# Shaping a nanobody against a DUF982 protein

Our target was a DUF982 domain-containing protein from Rhizobiaceae. The site we will look at lay mostly on helices, with neighbouring loops, and mixed hydrophobic side chains with acidic ones.

The target sequence: MNNPWSKPVVVLIGEPPVETTVETTQAAAWAMIEDWPVEDGPLIDRALIVCAEVDGGKRKPEDARAAFVAAAEEAGVLVSA

The starting nanobody: QVQLQESGGGLVQPGGSLRLSCAASGDTFSILFFGWYRQSPGKQRELVATIFRNGKALHVYSVKGRFTISRENAKNAWYLQMNSLKPEDTGVYYCHAINKSFGSSWGQGTQVTVSS

This is the structural model for those sequences.
């Protein structure tokens, strides 16, 4: 169910913002839904779709990682990838 | 735990409409993802639409503009309104929920057949 990515992604999110290490598709979705500084954008929308597609078995977990990194860049919260 | 039960499938002519329902029981407040998936014969199950805990709804390109996912919090129910149905929409439709503890729940599936 939880398939950790080979390389974690670190983002600065929440209130107050803290460095958060994200290692799985489900954790990425939680971060984008609960702790993200913006609600809308093409890259967060795509990242959420890709996360759901990974959970349903259509996509590889690494696809969600790439989409999450792009969403983090869009939101200005990417620390390391 | 969350239990899911689909209803509303059936046989419909091309261009017709159906509304699928998914009734949930159990700990529905913990659901992060709710999605409608479909599986056509000989193919892998694929996402159709998803709605998140915060109410954000997203649809895959192939159904955008024709299908609408929605939620009725008072009834712990989710819906898929399917308009302008095409033969390629034929398949078994499943509702799916993932909670914050990463537990996964699937419904039993409901058959949708679009044929003249």

All structures and binding effects here were computed, and none was measured. Numbering runs sequentially along each chain and follows no antibody scheme.

A script chose the substitutions, building each mutant on the best design so far, which I will call the incumbent. The starting nanobody could not be placed on the target with any confidence.

## L58→A + G103→L

Within the binder, L58→A + G103→L decreased predicted affinity. The pair trimmed a CDR2 leucine and gave a CDR3 glycine a bulky side chain. Neither design had a reliable pose, so contacts could not explain the result, and the starting sequence stayed.

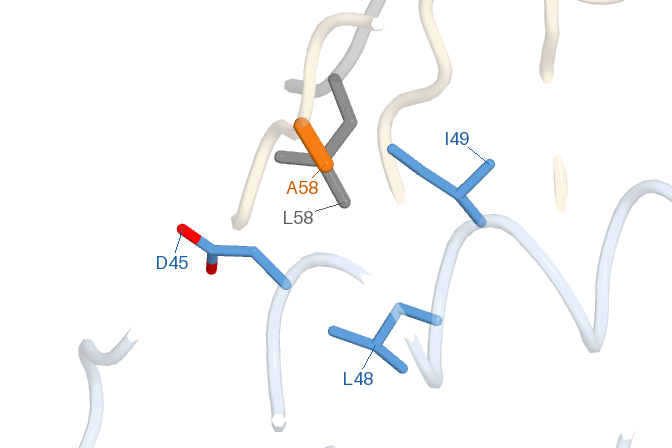
Binder L58→A near target D45, L48 and I49, with the old side chain gray, the new one orange and target residues blue. These views use one predicted model apiece and draw its polar contacts as dashes; the text counts only contacts that most of the models share.

## L32→F + F102→E

The L32→F + F102→E mutant was predicted to engage the target more strongly than the incumbent did. A credible pose now emerged, with F32 in CDR1 resting against target A29 and W30, while E102 in CDR3 found no lasting partner. A phenyl ring plausibly suited that alanine and tryptophan surface, but the substitutions came together, so neither can take sole credit. Both were carried forward.

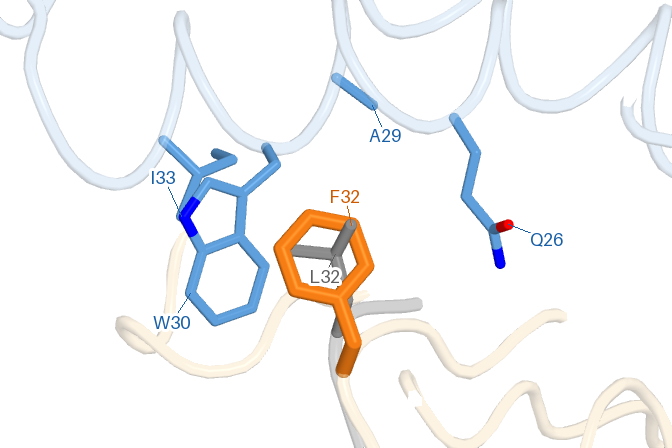
Binder L32→F beside target Q26, A29, W30 and I33.

## R53→I + L58→F

In our computational screen, R53→I + L58→F was predicted to weaken binding greatly. In the incumbent's CDR2, R53 only grazed target E34, whereas L58 nestled against target D45, L48 and I49. The mutant lost its defined pose and was dropped. Perhaps the ring fitted poorly in the leucine's place, although the pair left that unproven.

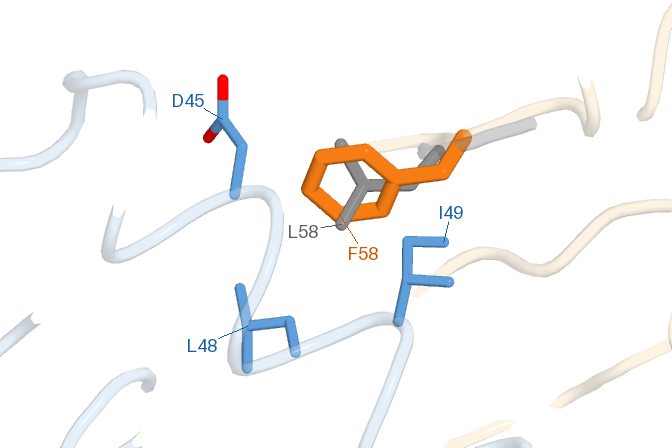
Binder L58→F beside target D45, L48 and I49.

## F33→R + T50→N

F33→R + T50→N left the binder's modelled hold far looser than the incumbent's. F33 in CDR1 and T50 in CDR2 had both leaned on target A52, and afterwards the nanobody could not be placed reliably. More polar groups may have been poor company for that alanine's methyl, but either substitution could have been responsible.

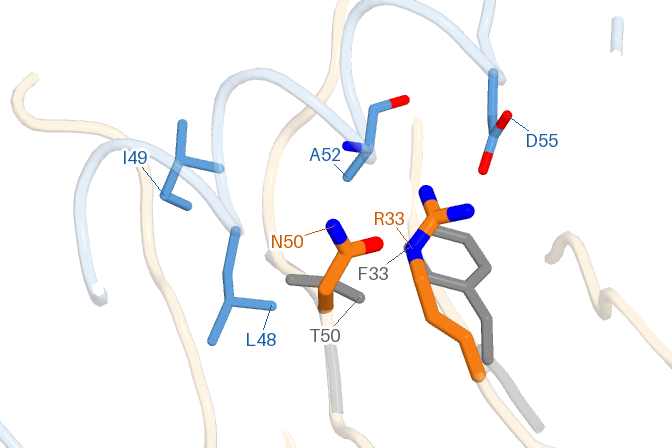
Binder F33→R + T50→N laid onto the earlier design's pose, with target L48, I49, A52 and D55.

## R53→I + L58→A

The R53→I + L58→A change sharply decreased the binder's predicted affinity. Again the light touch of R53 on target E34 and the broader seat of L58 gave way to an uncertain pose. Alanine probably could not reach across target D45, L48 and I49 as leucine had, though the accompanying substitution clouded that reading.

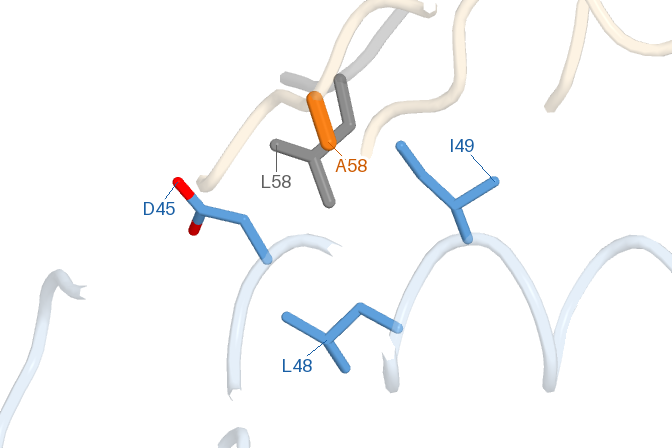
Binder L58→A with target D45, L48 and I49.

## F32→D + K56→N

The F32→D + K56→N mutant engaged the target far less strongly in the prediction. Consider what K56 in CDR2 had been doing: it formed salt bridges with target D40 and D45, hydrogen-bonded to the backbone of E39 and lay along L48. Asparagine lacks both that charge and that reach. Meanwhile, aspartate put a charge where binder F32 had covered target A29 and W30. Either loss could explain why no dependable pose remained.

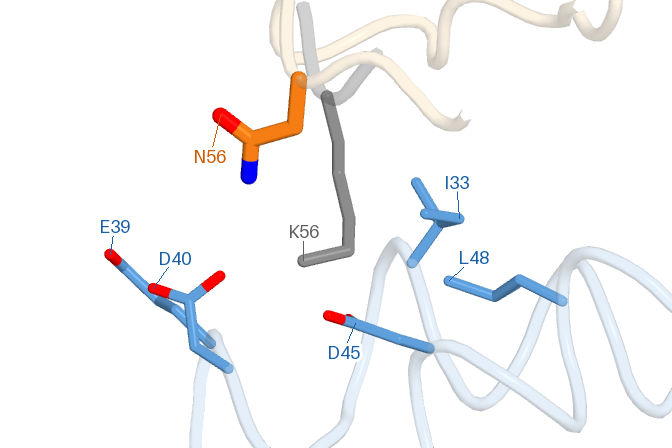
Binder K56→N laid onto the earlier design's pose, with target I33, E39, D40, D45 and L48.

## I98→R

I98→R was predicted to strengthen binding greatly. In CDR3, I98 had sat against target D55, a hydrocarbon beside a carboxylate. Arginine kept that contact, added a salt bridge to D55 and extended to target Q26. Because this substitution came alone, the gain belonged to it, most likely through charge pairing. This mutant became the incumbent.

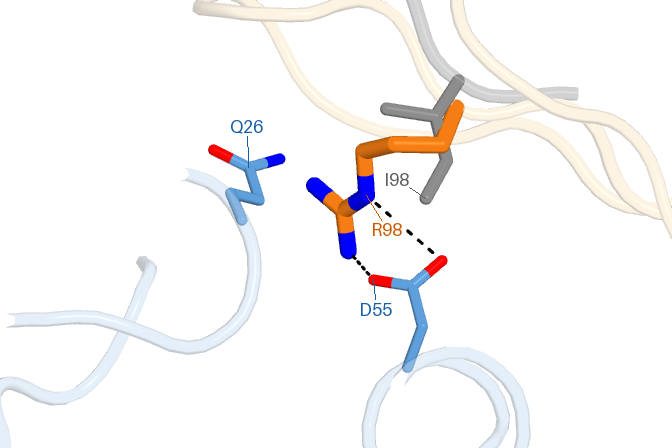
Binder I98→R with target Q26 and D55.

## H59→T

H59→T left the modelled hold about as it was. Histidine and threonine alike only brushed target I49, suggesting that this CDR2 position lay at the fringe of the interface, despite being next to binder L58. The incumbent kept H59.

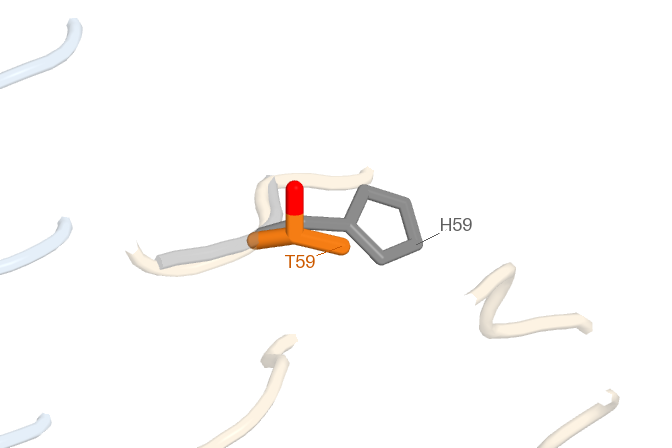
Binder H59→T, with no target residue near enough to draw.

## F33→N + K56→R

Within the binder, F33→N + K56→R greatly decreased computed affinity. F33 had touched target A52 and D55, K56 had bridged to target D40 and D45, and the mutant had no trustworthy pose. Arginine preserved the positive charge, but its broad, flat tip may not have fitted where lysine did. Any such cost could not be separated from that of asparagine at binder position 33.

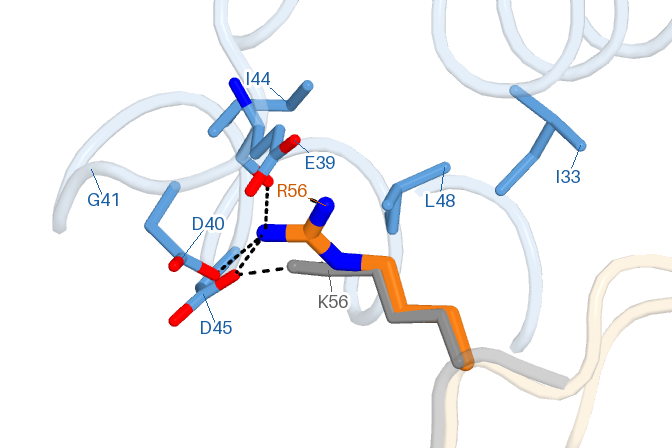
Binder K56→R among target residues including E39, D40, D45 and L48.

## L58→F + N99→L

The L58→F + N99→L mutant was expected to engage the target much less strongly than the incumbent. L58 had rested on target D45, L48 and I49, while N99 in CDR3 hydrogen-bonded through its backbone to target Q26. Once more, phenylalanine at 58 came with an unresolved pose, hinting at a shape mismatch, though a disturbed CDR3 was also possible.

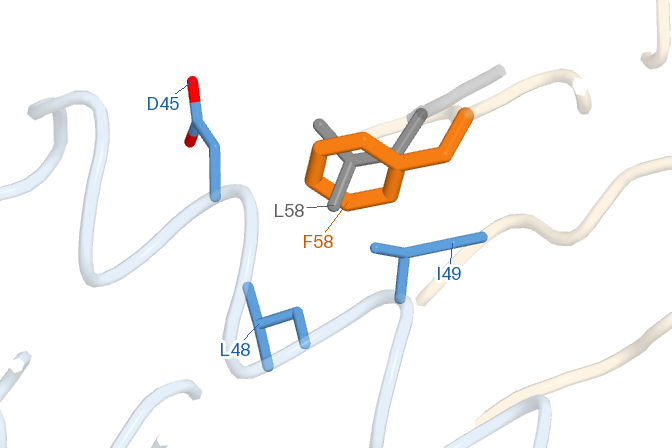
Binder L58→F near target D45, L48 and I49.

## F52→H + L58→I

In our screen, F52→H + L58→I was predicted to weaken binding substantially. Yet both CDR2 positions kept their neighbours: target I33 and L48 for position 52, and target D45, L48 and I49 for position 58.

Elsewhere, binder F33 traded target D55 for I33 and binder Y37 met target A52, while binder T50 and K56 slipped off target A52 and L48, respectively. These shifts did not clearly explain so large a loss. Histidine's polarity or isoleucine's different branching may have made the same contacts less favourable.

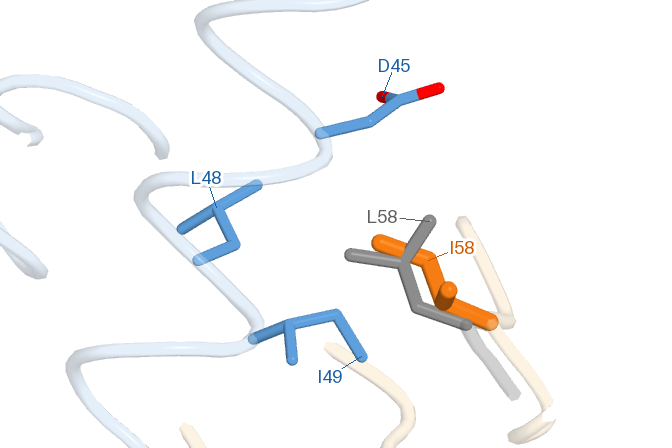
Binder L58→I with target D45, L48 and I49.

## F32→K + H59→Y

F32→K + H59→Y left the predicted grip far looser. Where F32 had spanned target A29, W30 and I33, lysine retained only W30. The pose moved, and binder F33 came away from target A52 and D55. Y59 merely skimmed target I49, as histidine had, so losing the ring at 32 seemed the likelier cause, although it was not isolated.

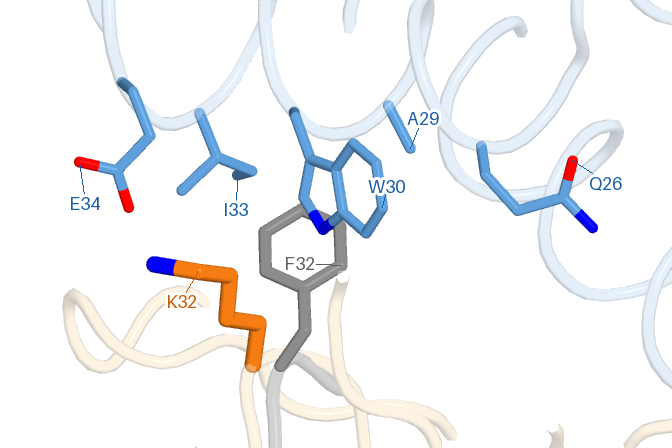
Binder F32→K beside target Q26, A29, W30, I33 and E34.

## F52→Y + L58→W

The F52→Y + L58→W change steeply decreased predicted affinity. F52 had lain against target I33 and L48, sharing the latter with binder L58. With both side chains enlarged, no convincing pose was found. Tryptophan was much the bigger change and may have crowded the target helix, but this pair alone could not settle that.

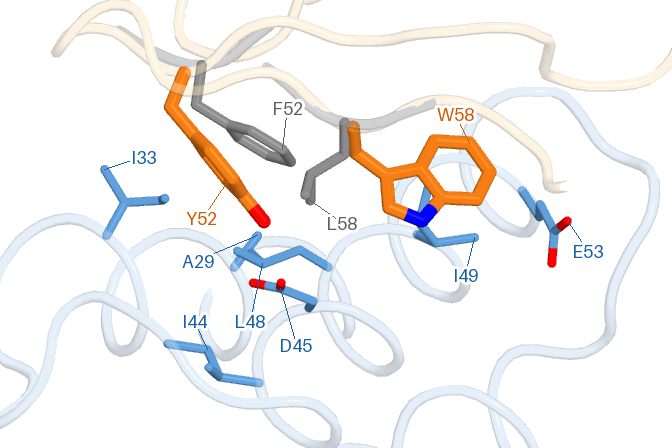
Binder F52→Y + L58→W laid onto the earlier design's pose, with target residues including I33, D45, L48 and I49.

## L58→Y

The L58→Y mutant engaged the target far less strongly in the model. Tyrosine still contacted target D45, L48 and I49 and even hydrogen-bonded to D45, while binder R98 gained a hydrogen bond to target N2. However, binder L47 lost target I49, and binder K56 lost target L48. The ring apparently disturbed the surrounding hydrophobic fit by more than new hydrogen bonds could repay.

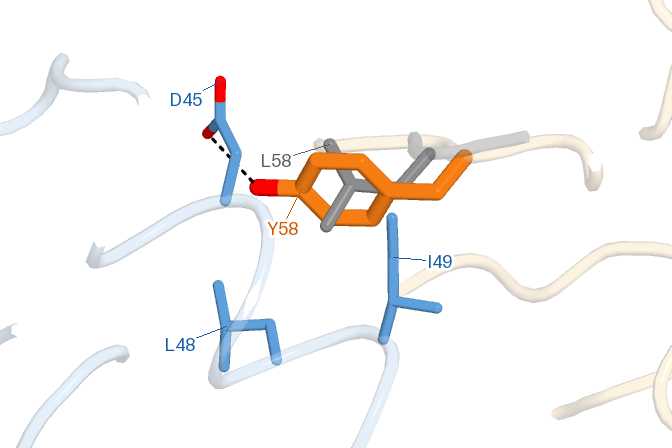
Binder L58→Y with target D45, L48 and I49.

## F52→Y + R53→I

In our computational screen, F52→Y + R53→I was predicted to strengthen binding. Y52 kept the ring against target I33 and L48 and added a hydrogen bond to the backbone of L48. By this stage, the incumbent's R53 lay on target W30 and formed a salt bridge with E34, whereas I53 only grazed target I33 and E34.

So the pair won despite surrendering a salt bridge. The new hydrogen bond offered a plausible reason, though neither substitution was tested alone. Both entered the incumbent.

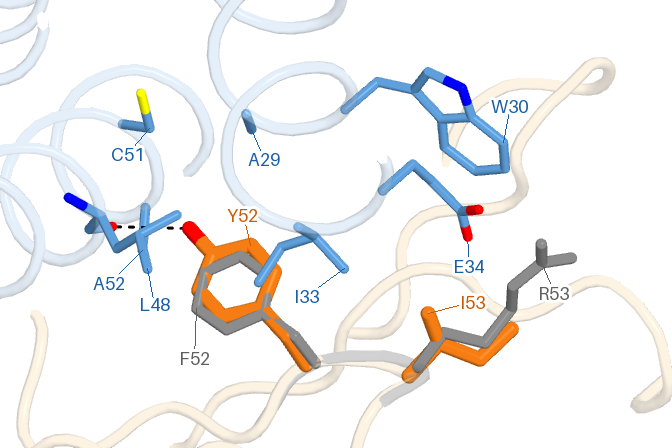
Binder F52→Y + R53→I among target residues including W30, I33, E34 and L48.

## I53→V

I53→V left the computed hold essentially as it was. Isoleucine had made glancing contact with target I33 and E34, and the shorter valine just reached I33. The missing carbon had apparently contributed little, and I53 stayed.

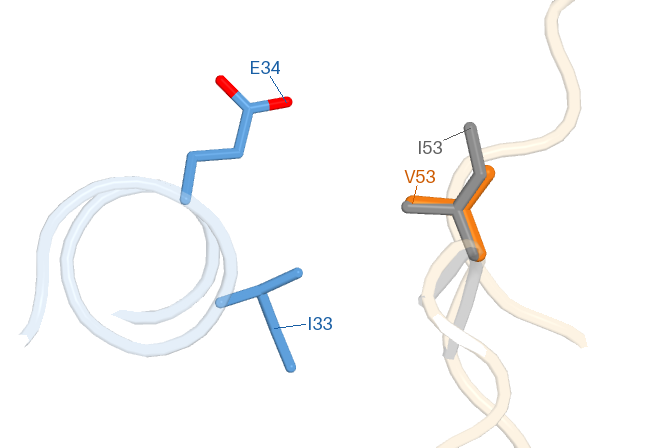
Binder I53→V with target I33 and E34.

## F33→T

Within the binder, F33→T scarcely altered predicted affinity. The ring had covered target A52 and D55, while threonine made no persistent contact. Binder H96 and K100 lost their hydrogen bonds to target D55 and Q26, respectively, but binder R98 settled against those same residues and binder F32 reached target E34. Those adjustments may have compensated. F33 was retained, though its ring appeared dispensable here.

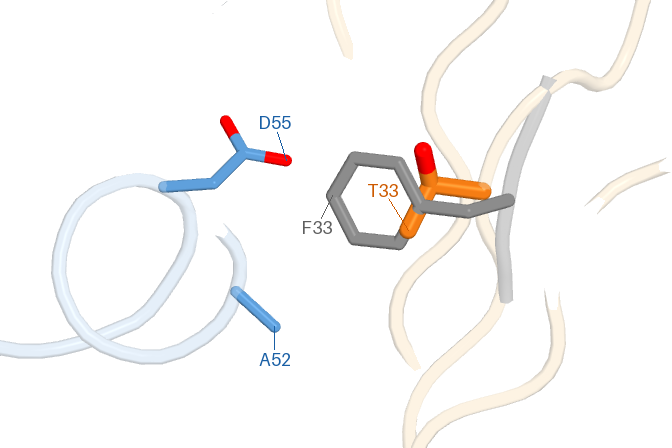
Binder F33→T with target A52 and D55.

## L58→H

The L58→H mutant was predicted to engage the target far less strongly than the incumbent did. Histidine stayed against target L48 and I49 but lost D45. Binder F32 exchanged target I33 for Q26, binder F33 left target D55, and binder R98 gained packing against target Q26 and D55. A flat, polar ring was probably a poor replacement for leucine beside these aliphatic side chains, and L58 stayed.

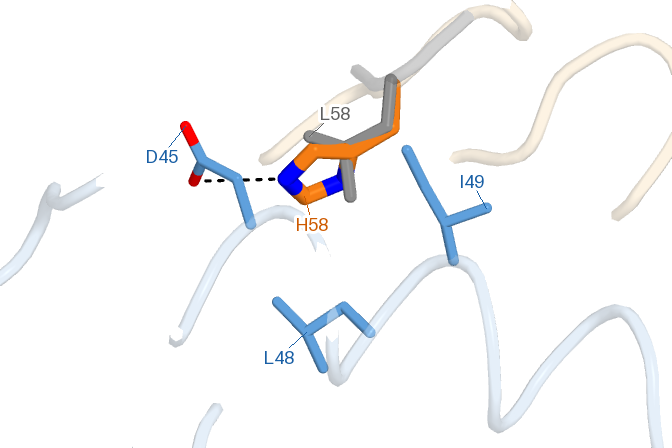
Binder L58→H with target D45, L48 and I49.

## L32→F + F52→Y + R53→I + I98→R + F102→E

The best design overall carried these five substitutions. It was predicted to bind far better than the start, with a confidently modelled interface.

Its sequence: QVQLQESGGGLVQPGGSLRLSCAASGDTFSIFFFGWYRQSPGKQRELVATIYINGKALHVYSVKGRFTISRENAKNAWYLQMNSLKPEDTGVYYCHARNKSEGSSWGQGTQVTVSS

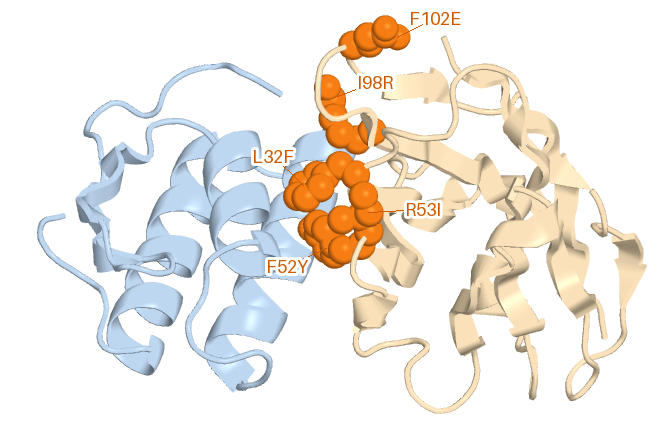
The whole final complex, with the target pale blue, the binder pale orange and side chains that differ from the start as orange spheres.

## What this target wanted from a binder

First, the predictions favoured closely fitted hydrophobic side chains: a phenyl ring at binder position 32 over target A29, W30 and I33, and leucine at 58 against target D45, L48 and I49. At binder position 52 they favoured tyrosine, introduced alongside I53, which covered target I33 and L48 and hydrogen-bonded to the latter's backbone.

Second, they favoured positive charges facing particular acids, with binder K56 at target D40 and D45, and binder R98 at target D55. Binder H96 and K100 supplied supporting hydrogen bonds. The framework took part too, with Y37 bonding to the backbone of target A52, E46 pairing with target K58, and L47 and W106 lying against the helix, though none of these supporting positions was varied.

Finally, the predictions argued against replacing binder L58: every mutant that did so fared worse, including tyrosine and histidine on their own. Charged residues at binder position 32 and replacements for K56 also fared badly, although only paired substitutions tested them. There was room for threonine at 33 or 59 and valine at 53, so those looked the safer places to vary while preserving F32, Y52, K56, L58 and R98.